Scientist: A tryptophan near the end of a helix marks this site on the target, an archaeal core-binding (CB) domain-containing protein. The binder is an antibody Fv.

Target: MLDLHRYGAKYESGKRFVLNSSLSQHNKDLILKFDQHMQLIGVGKPRIMKYFDKITRLGIWLNKDFEQATKEDIEKVVISIHQRIDLAKATKIDYNIILKRFYKWLLGHEEEYPRQVKWLKTLG

Starting design: VH: QVQLQQPGAELVKPGASVKLSCKASGYISKKNFAHWVKQRPGRGLEWIGRIYAVHDLVKYNEKFKSKATLTVDKPSSTAYMQLSSLTSEDSAVYYCARSPTDYPLGKQYWGQGTTLTVSS VL: QAVVTQESALTTSPGETVTLTCRSSTGAVKNNDYVNWVQEKPDHLFTGLIGGTDERFPGVPARFSGSLIGDKAALTITGAQTEDEAIYFCALSYGSDLVFGGGTKLTVL

In silico complex, binder last:
């Protein structure tokens, strides 16, 4: 039972990271809606915590409402991530996976990836 | 081809509310953003707000937050704008415009507008 | 409080090329601002011309083209026709808000 309590504490800490970020309230609310979706489809709290961190950073870099981001906005952010020498290759791939999953939920239709992210590669 | 259908005219009394409609037909993604725009003679175009019904995402121009309420009936692909506490300042032509999710701010298809007259 | 500025009026002649511009108070207009151009003809007839800065809607004559010129968005009419006499609005996005220009009244004499 201590493990469940520790996962709960880490999850709550990740949630506070979202809420205390410089994101607009609109984007914070959207991340929390995605959190509820992830729990409903059975995503574990440790993975949700990773999503909180990555999606928050992506939102800050995009600096606009998530649903209004264009393909060109996403391309610019992804290029910037790929050029960072301080990020592991696995972390760069994680950003792509998270982008595709988030935007499929947000803007996708019938299990199709929307234009904003369908060009992203997730296998390296 | 996309067609947006709006009633041509609405006549309402001051103090009342009205619900303006915008029905989409043709080949637009079922997921789209619906925008509403106000036009008064000599005053150009004012953006009222947008709605994306899939996740109940509504954004209002601050000027219109207390005046307008945006909703969508998903089965009929009909967007609605309710205007409350009507005054003569609300007399205008109201347009809906829709964009697919792949181009959230671009490729807007326009309705022909509803002329709202607020008259005693 | 972003402001989108357009020429208030322009005059051209049939067959001439005319360029309408759309300027942002917050800086240079960029491709990912997804500029929209709409035409208003008499009796409030609105027709979308250009979306995504340079993409013509189906059925829009090829004489209409959209581009970025310097810091501004531009709508160019190559070989203007008398039927092009209308008011032309551009729209830009600022954050999540959509802002229209004041419109350019184009006269074709």
């Amino acid at each position: 039972m201590l493990d469940l309590h520790r996962y709960g504490a880490k999850y709550e800490s990740g949630k506070r990271f979202v809420l205390n970020s410089s994101l607009s309230q609109h984007n914070k609310d959207l991340i929390l809606k995605f959190d509820q979706h992830m729990q409903l489809i059975g995503v574990g709290k440790p993975r949700i915590m990773k999503y909180f961190d990555k999606i928050t950073r992506l939102g800050i870099w995009l600096n606009k409402d998530f649903e209004q981001a264009t393909k060109e906005d996403i391309e610019k952010v992804v290029i910037s991530i790929h050029q960072r020498i301080d990020l592991a290759k696995a972390t760069k791939i994680d950003y792509n996976i998270i982008l595709k999953r988030f935007y499929k939920w947000l803007l996708g239709h019938e299990e199709e990836y929307p234009r904003q992210v369908k060009w992203l590669k997730t296998l390296g | 081809q996309v067609q947006l259908q709006q009633p041509g005219a609405e006549l309402v009394k001051p103090g009342a509310s009205v619900k303006l409609s915008c029905k989409a037909s043709g080949y637009i993604s079922k997921k789209n953003f619906a925008h509403w725009v106000k036009q008064r003679p000599g005053r150009g175009l004012e953006w009222i707000g947008r709605i994306y019904a899939v996740h109940d995402l509504v954004k209002y121009n601050e000027k219109f937050k207390s005046k307008a309420t945006l909703t969508v009936d998903k089965p009929s692909s009909t967007a609605y704008m309710q205007l409350s506490s009507l005054t003569s300042e609300d007399s205008a032509v109201y347009y809906c415009a829709r964009s697919p999710t792949d181009y959230p701010l671009g490729k807007q298809y326009w309705g022909q507008g509803t002329t709202l007259t607020v008259s005693s | 409080q972003a402001v989108v500025t357009q020429e208030s009026a322009l005059t051209t002649s049939p067959g001439e090329t005319v360029t309408l511009t759309c300027r942002s108070s917050t800086g240079a207009v960029k491709n990912n601002d997804y500029v929209n151009w709409v035409q208003e003809k008499p009796d409030h007839l609105f027709t979308g011309l250009i979306g995504g800065t340079d993409e013509r809607f189906p059925g829009v004559p090829a004489r209409f083209s959209g581009s970025l010129i310097g810091d501004k968005a531009a709508l160019t009419i190559t070989g203007a026709q008398t039927e092009d006499e209308a008011i032309y609005f551009c729209a830009l996005s600022y954050g999540s808000d959509l802002v229209f220009g004041g419109g350019t009244k184009l006269t074709v004499l």

Colleague: Every structure and binding outcome here is computed, with nothing measured in an assay. Numbering is sequential along each chain. Binder residues carry VH or VL, and the rest, like that tryptophan, Trp105, are the target's. Each design is compared with the reference, the best so far.

Scientist: The first design changes VH leucine 57 to aspartate, VH proline 104 to alanine and VL asparagine 31 to tyrosine. The leucine lies against Leu30 and Glu67, the proline meets Gln68, and the asparagine grazes Glu72. What happens?

Colleague: Predicted binding is far weaker, and no reliable pose emerges. Aspartate may be unwelcome beside greasy Leu30 and acidic Glu67, but the three edits can't be separated.

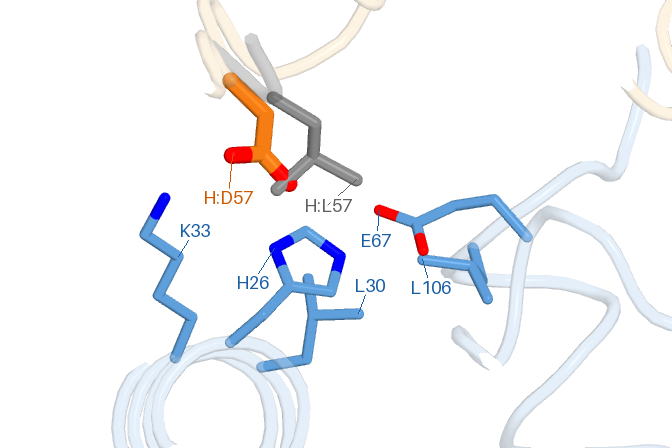
VH leucine 57 to aspartate near Leu30 and Glu67, with the old side chain gray, the new one orange and target residues blue. Only one of the repeated predictions is pictured each time, with dashes for its possible hydrogen bonds; the text follows the consensus of the predictions, so the two can differ.

Scientist: What about VH arginine 50 to isoleucine, tyrosine 52 to asparagine and aspartate 56 to leucine, all in CDR-H2? The arginine forms salt bridges with Asp65 and Glu67 and touches Gln68. The tyrosine hydrogen-bonds to the Leu106 backbone and rests on Leu107, while the aspartate brushes Lys33.

Colleague: This design is predicted to bind much worse, and its placement is uncertain. Isoleucine cannot pair with those acids, which is one plausible cost.

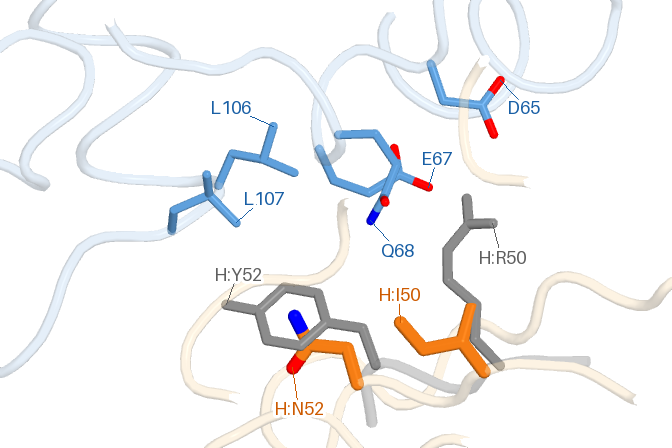
VH arginine 50 to isoleucine and tyrosine 52 to asparagine, overlaid on the reference pose near Asp65, Glu67 and Leu106.

Scientist: Suppose we take VH arginine 50 to proline, VH leucine 105 to valine and VL asparagine 32 to aspartate. The leucine contacts Gln68, and the asparagine skims Lys64, Asp73 and Lys76.

Colleague: The combination is predicted to diminish binding sharply, leaving no trustworthy pose. Losing the arginine's salt bridges is again a suspect, though proline could also distort the backbone.

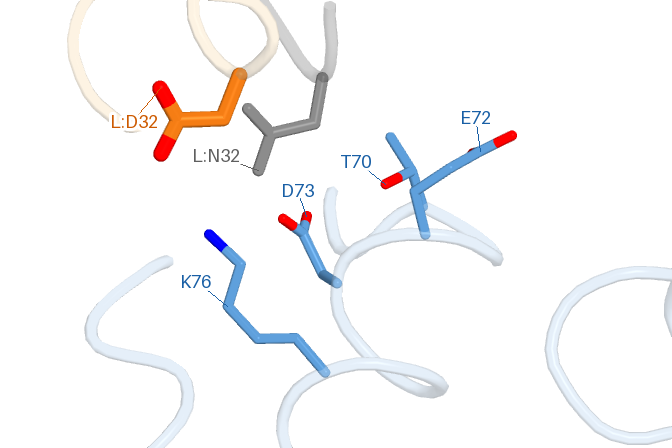
VL asparagine 32 to aspartate, overlaid on the reference pose near Glu72, Asp73 and Lys76.

Scientist: And VH tyrosine 52 to histidine, VH aspartate 56 to leucine and VL asparagine 32 to glycine? Of those, only the tyrosine has firm contacts, with Leu106 and Leu107.

Colleague: Predicted binding is much weaker, and the pose moves. The histidine keeps the Leu106 hydrogen bond but leaves Leu107, the leucine finds no lasting partner, and the glycine backbone bonds to Lys64. VH His55 also loses its bond to Leu106, so CDR-H2 may be seated less well.

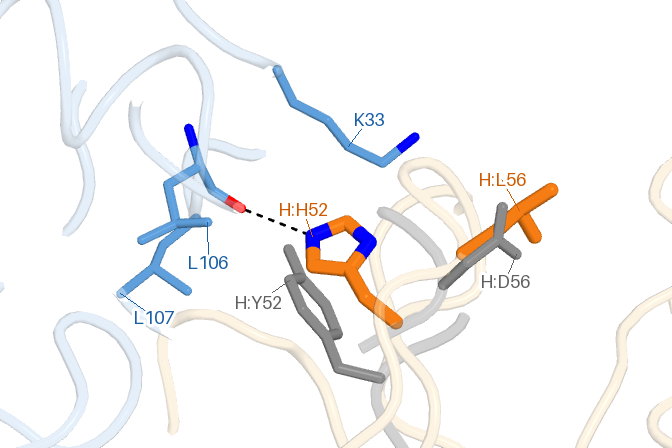
VH tyrosine 52 to histidine and aspartate 56 to leucine, with Lys33, Leu106 and Leu107.

Scientist: Here is VH phenylalanine 33 to alanine, in CDR-H1. The ring sits against Glu67 and Leu107.

Colleague: That edit alone is predicted to diminish binding greatly, and the complex has no dependable pose. A methyl group probably cannot fill the space the ring occupies.

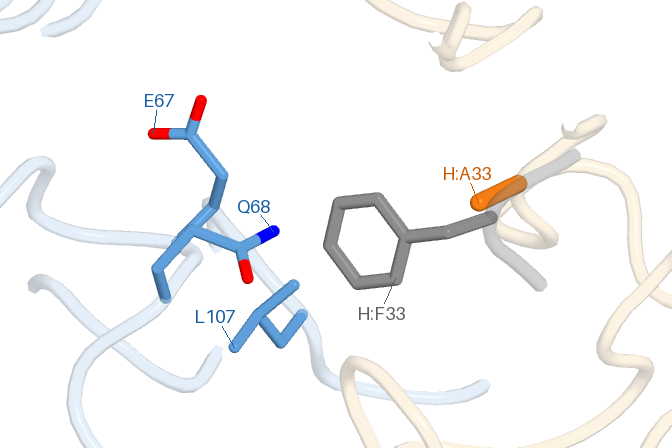
VH phenylalanine 33 to alanine, with Glu67, Gln68 and Leu107.

Scientist: How does VH proline 104 to valine fare? This CDR-H3 proline leans on Gln68.

Colleague: It is predicted to bind worse. Valine leaves Gln68 and only grazes Arg115. Proline restricts the backbone, so it may hold the loop in a shape that fits.

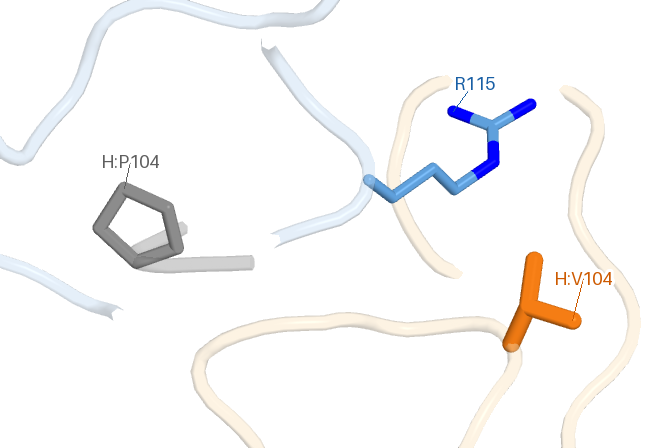
VH proline 104 to valine near Arg115, with the old binder overlaid on the new pose.

Scientist: Next is VL aspartate 97 to glutamate, in CDR-L3, where the aspartate has no persistent target contact.

Colleague: Predicted binding is stronger, and this becomes the reference. Glutamate makes no lasting contact either. VL Tyr34 gains packing and a hydrogen bond with Lys64, while VH Arg50 leaves Gln68. Any benefit seems indirect, and the contacts don't establish its cause.

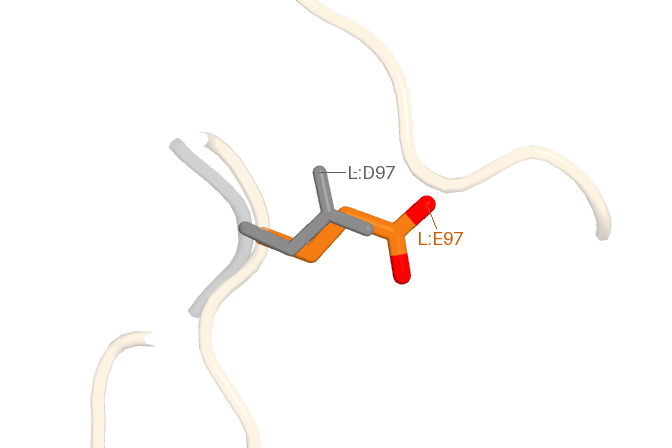
VL aspartate 97 to glutamate, with no target residue close enough to draw.

Scientist: With VL Glu97 carried forward, what does VH valine 54 to lysine do? The valine has no steady partner.

Colleague: Predicted binding is about the same, so the edit isn't kept. The lysine hydrogen-bonds to the backbones of Trp105 and Gly108. However, VH Lys31 gives up Gly108 and pairs with Glu112, so one lysine may simply replace the other.

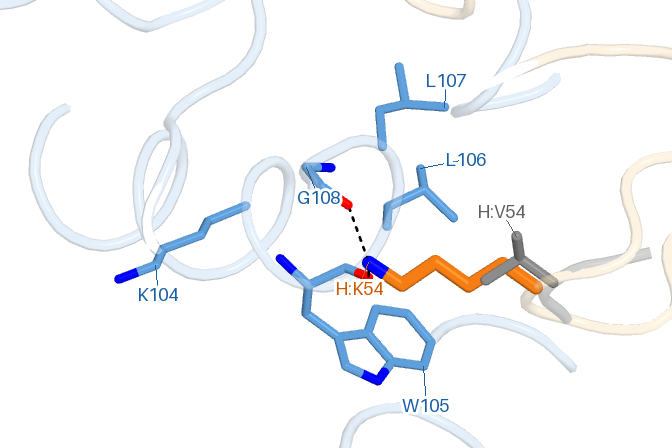
VH valine 54 to lysine beside the target stretch from Lys104 to Gly108.

Scientist: Consider VH tyrosine 52 to leucine, VH leucine 57 to histidine and VL serine 96 to asparagine. The tyrosine engages Leu106 and Leu107, the leucine touches Leu30 and Glu67, and the serine hydrogen-bonds to Asp65.

Colleague: Together they are predicted to bind far worse. The histidine bonds to His26 and the asparagine to Asp65, but VH Leu52 makes only glancing contacts and VL Tyr34 loses Lys64. The new polar contacts may not repay the lost packing.

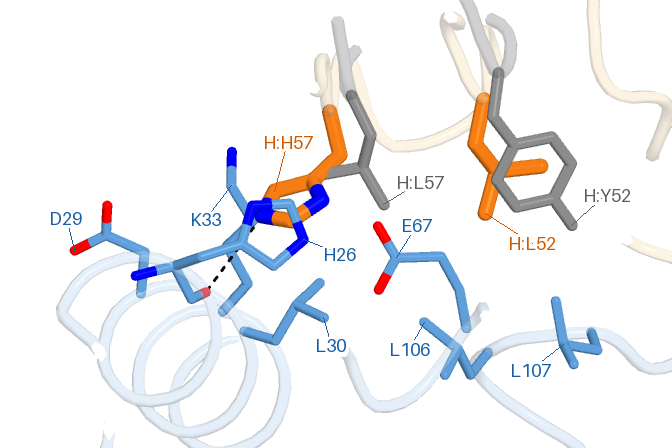
VH leucine 57 to histidine and tyrosine 52 to leucine, with His26, Leu30, Glu67 and Leu107.

Scientist: What of VH phenylalanine 33 to tryptophan, VH tyrosine 52 to serine and VL tyrosine 34 to threonine? Both VH rings touch Leu107, and the VL ring meets Lys64 and Asp73.

Colleague: Predicted binding is weaker. Tryptophan keeps Glu67 but not Leu107, and neither small residue holds a contact. VH Arg50 also loses its salt bridge to Glu67. Uncovering Leu107 could contribute, despite new contacts elsewhere.

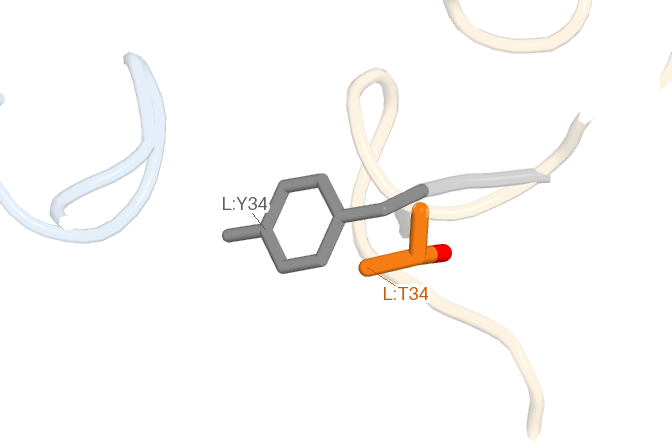
VL tyrosine 34 to threonine, with the old binder overlaid on the new pose and no target residue close enough to draw.

Scientist: Now take VH leucine 105 to lysine. In the reference, this leucine lies against Gln68 and Thr70.

Colleague: The edit is predicted to diminish binding. Lysine reaches His109 and forms a salt bridge with Glu112, but comes near the like charge of Lys118. VH Phe33 loses Leu107 and VH Thr101 loses Gln116, suggesting that the new pairing disturbs the surrounding fit.

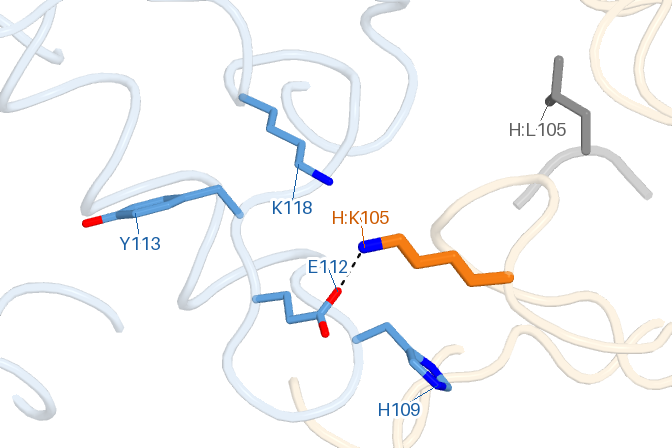
VH leucine 105 to lysine near His109, Glu112 and Lys118, with the old binder overlaid on the new pose.

Scientist: And VH lysine 31 to threonine? The lysine bonds to the Gly108 backbone and rests against Gly108 and His109.

Colleague: That design is predicted to bind worse. Threonine has no stable contact, and VH Thr101 loses its bond to the Leu107 backbone. The shorter side chain probably cannot reach this target loop.

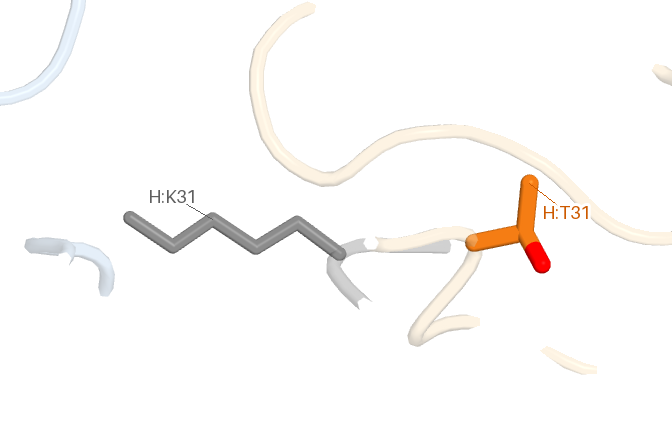
VH lysine 31 to threonine, with the old binder overlaid on the new pose and no target residue close enough to draw.

Scientist: Another design combines VH phenylalanine 33 to leucine, VH lysine 59 to arginine and VL threonine 53 to serine. The ring touches Glu67 and Leu107, the lysine meets His26 and pairs with Asp65, and the threonine has no regular partner.

Colleague: Predicted binding comes out weaker. Arginine preserves the lysine's contacts and serine adds none, while leucine only brushes Glu67 and Gln68. The missing ring is the likeliest cause, consistent with the lone alanine edit.

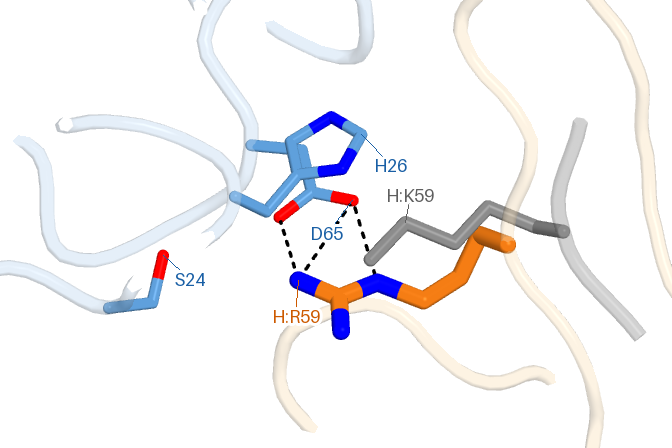
VH lysine 59 to arginine, with Ser24, His26 and Asp65.

Scientist: What about VH tyrosine 52 to leucine, VH valine 54 to lysine and VL serine 93 to glycine? Only the tyrosine has steady contacts, with Leu106 and Leu107.

Colleague: This set is predicted to boost binding, and all three edits enter the reference. Leucine nestles against Glu67 and Leu107, and lysine bonds to the backbones of Lys104, Trp105 and Gly108, while VH Lys31 releases Gly108. Glycine has no lasting contact. Backbone carbonyls at a helix end suit a positive side chain, yet that lysine alone changes little, and this leucine also appears in a much poorer design. No single edit can take the credit.

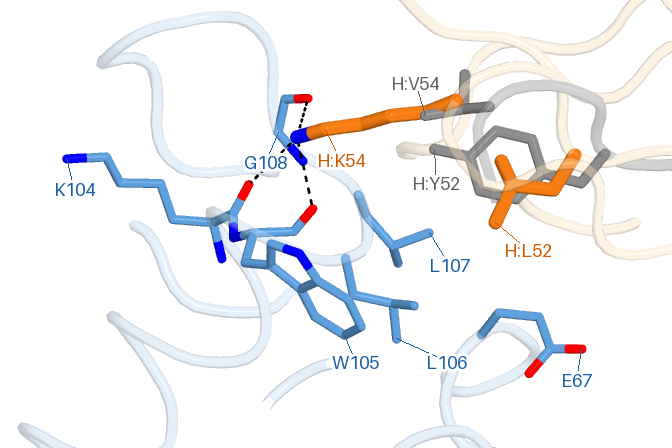
VH tyrosine 52 to leucine and valine 54 to lysine, with Glu67, Lys104, Trp105, Leu107 and Gly108.

Scientist: On that reference, how does VH proline 104 to alanine do by itself? The proline still meets Gln68.

Colleague: Predicted binding is far weaker. Alanine holds no contact, the pose shifts, and VH Phe33 and VH Arg50 lose Glu67 and Gln68 respectively. As with valine, the loop probably misses proline's shape and rigidity.

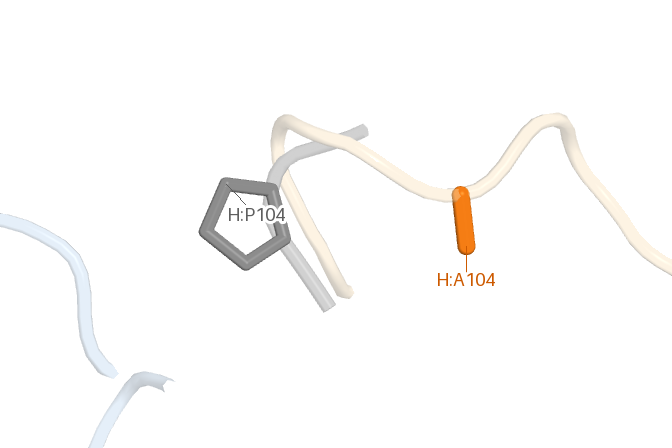
VH proline 104 to alanine, with the old binder overlaid on the new pose and no target residue close enough to draw.

Scientist: And VL asparagine 31 to lysine, where the CDR-L1 asparagine just skims Glu72?

Colleague: Predicted binding is essentially unchanged, and the reference stays. Lysine forms no lasting contact, so a nearby opposite charge apparently isn't enough for a salt bridge.

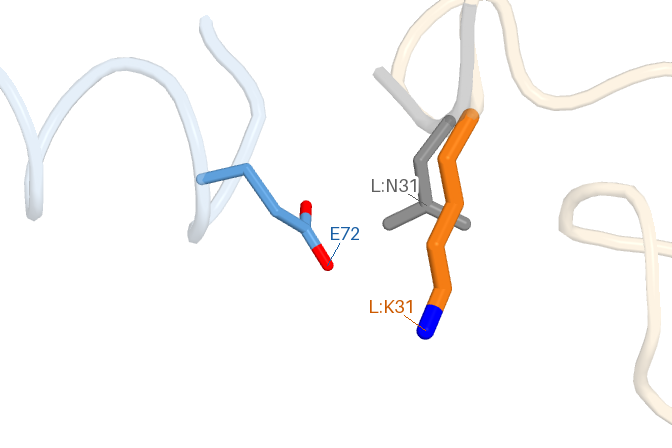
VL asparagine 31 to lysine near Glu72.

Scientist: What happens with VH leucine 52 to arginine? The leucine sits against Glu67 and Leu107.

Colleague: It is predicted to bind much worse. Arginine touches Leu107 and bonds to the Leu106 backbone, but VH Arg50, VH Lys54 and VH His55 each lose a hydrogen bond. A long, charged side chain may crowd these neighbors.

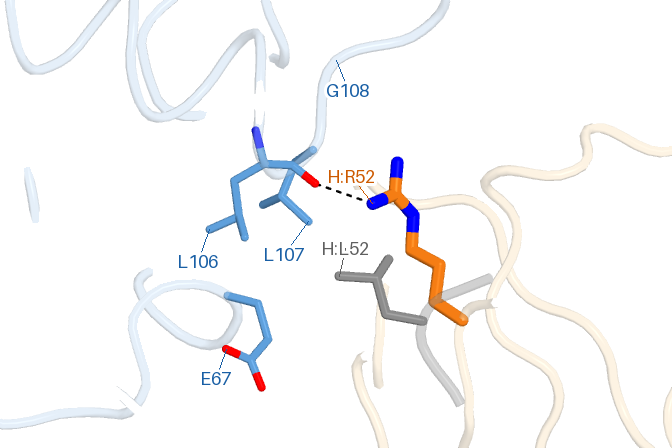
VH leucine 52 to arginine, with Glu67, Leu106, Leu107 and Gly108.

Scientist: Which design is best overall?

Colleague: The one carrying VH Leu52, VH Lys54, VL Gly93 and VL Glu97. It is predicted to bind far better than the start, with a confidently modelled interface.

Final design: VH: QVQLQQPGAELVKPGASVKLSCKASGYISKKNFAHWVKQRPGRGLEWIGRILAKHDLVKYNEKFKSKATLTVDKPSSTAYMQLSSLTSEDSAVYYCARSPTDYPLGKQYWGQGTTLTVSS VL: QAVVTQESALTTSPGETVTLTCRSSTGAVKNNDYVNWVQEKPDHLFTGLIGGTDERFPGVPARFSGSLIGDKAALTITGAQTEDEAIYFCALGYGSELVFGGGTKLTVL

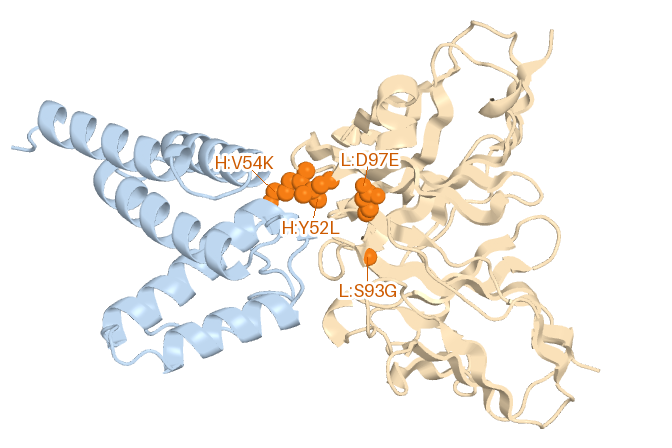
The final complex, with the target pale blue, the binder pale orange and side chains that differ from the start as orange spheres.

Scientist: So what does this target want from a binder?

Colleague: The predictions favor nonpolar packing around Glu67 and Leu107, from a phenyl ring at VH 33 and, alongside its companion edits, leucine at VH 52. They favor proline at VH 104 against Gln68. The backbone from Lys104 to Gly108 takes hydrogen bonds from VH Lys54, VH His55 and VH Thr101, while a long lysine at VH 31 reaches His109.

The best model also sets positive VH Arg50 and VH Lys59 against Glu67 and Asp65, and nonpolar VH Leu57 against Leu30. VH Asp102, VH Tyr103, VL Tyr34 and VL Glu55 surround Arg115. Those roles rest on contacts or combined edits, so they are less certain.

The predictions argue against shrinking VH Phe33 or VH Lys31, replacing VH Pro104, or putting arginine at VH 52 or lysine at VH 105. A new hydrogen bond or salt bridge tends not to help when it costs the contacts around it.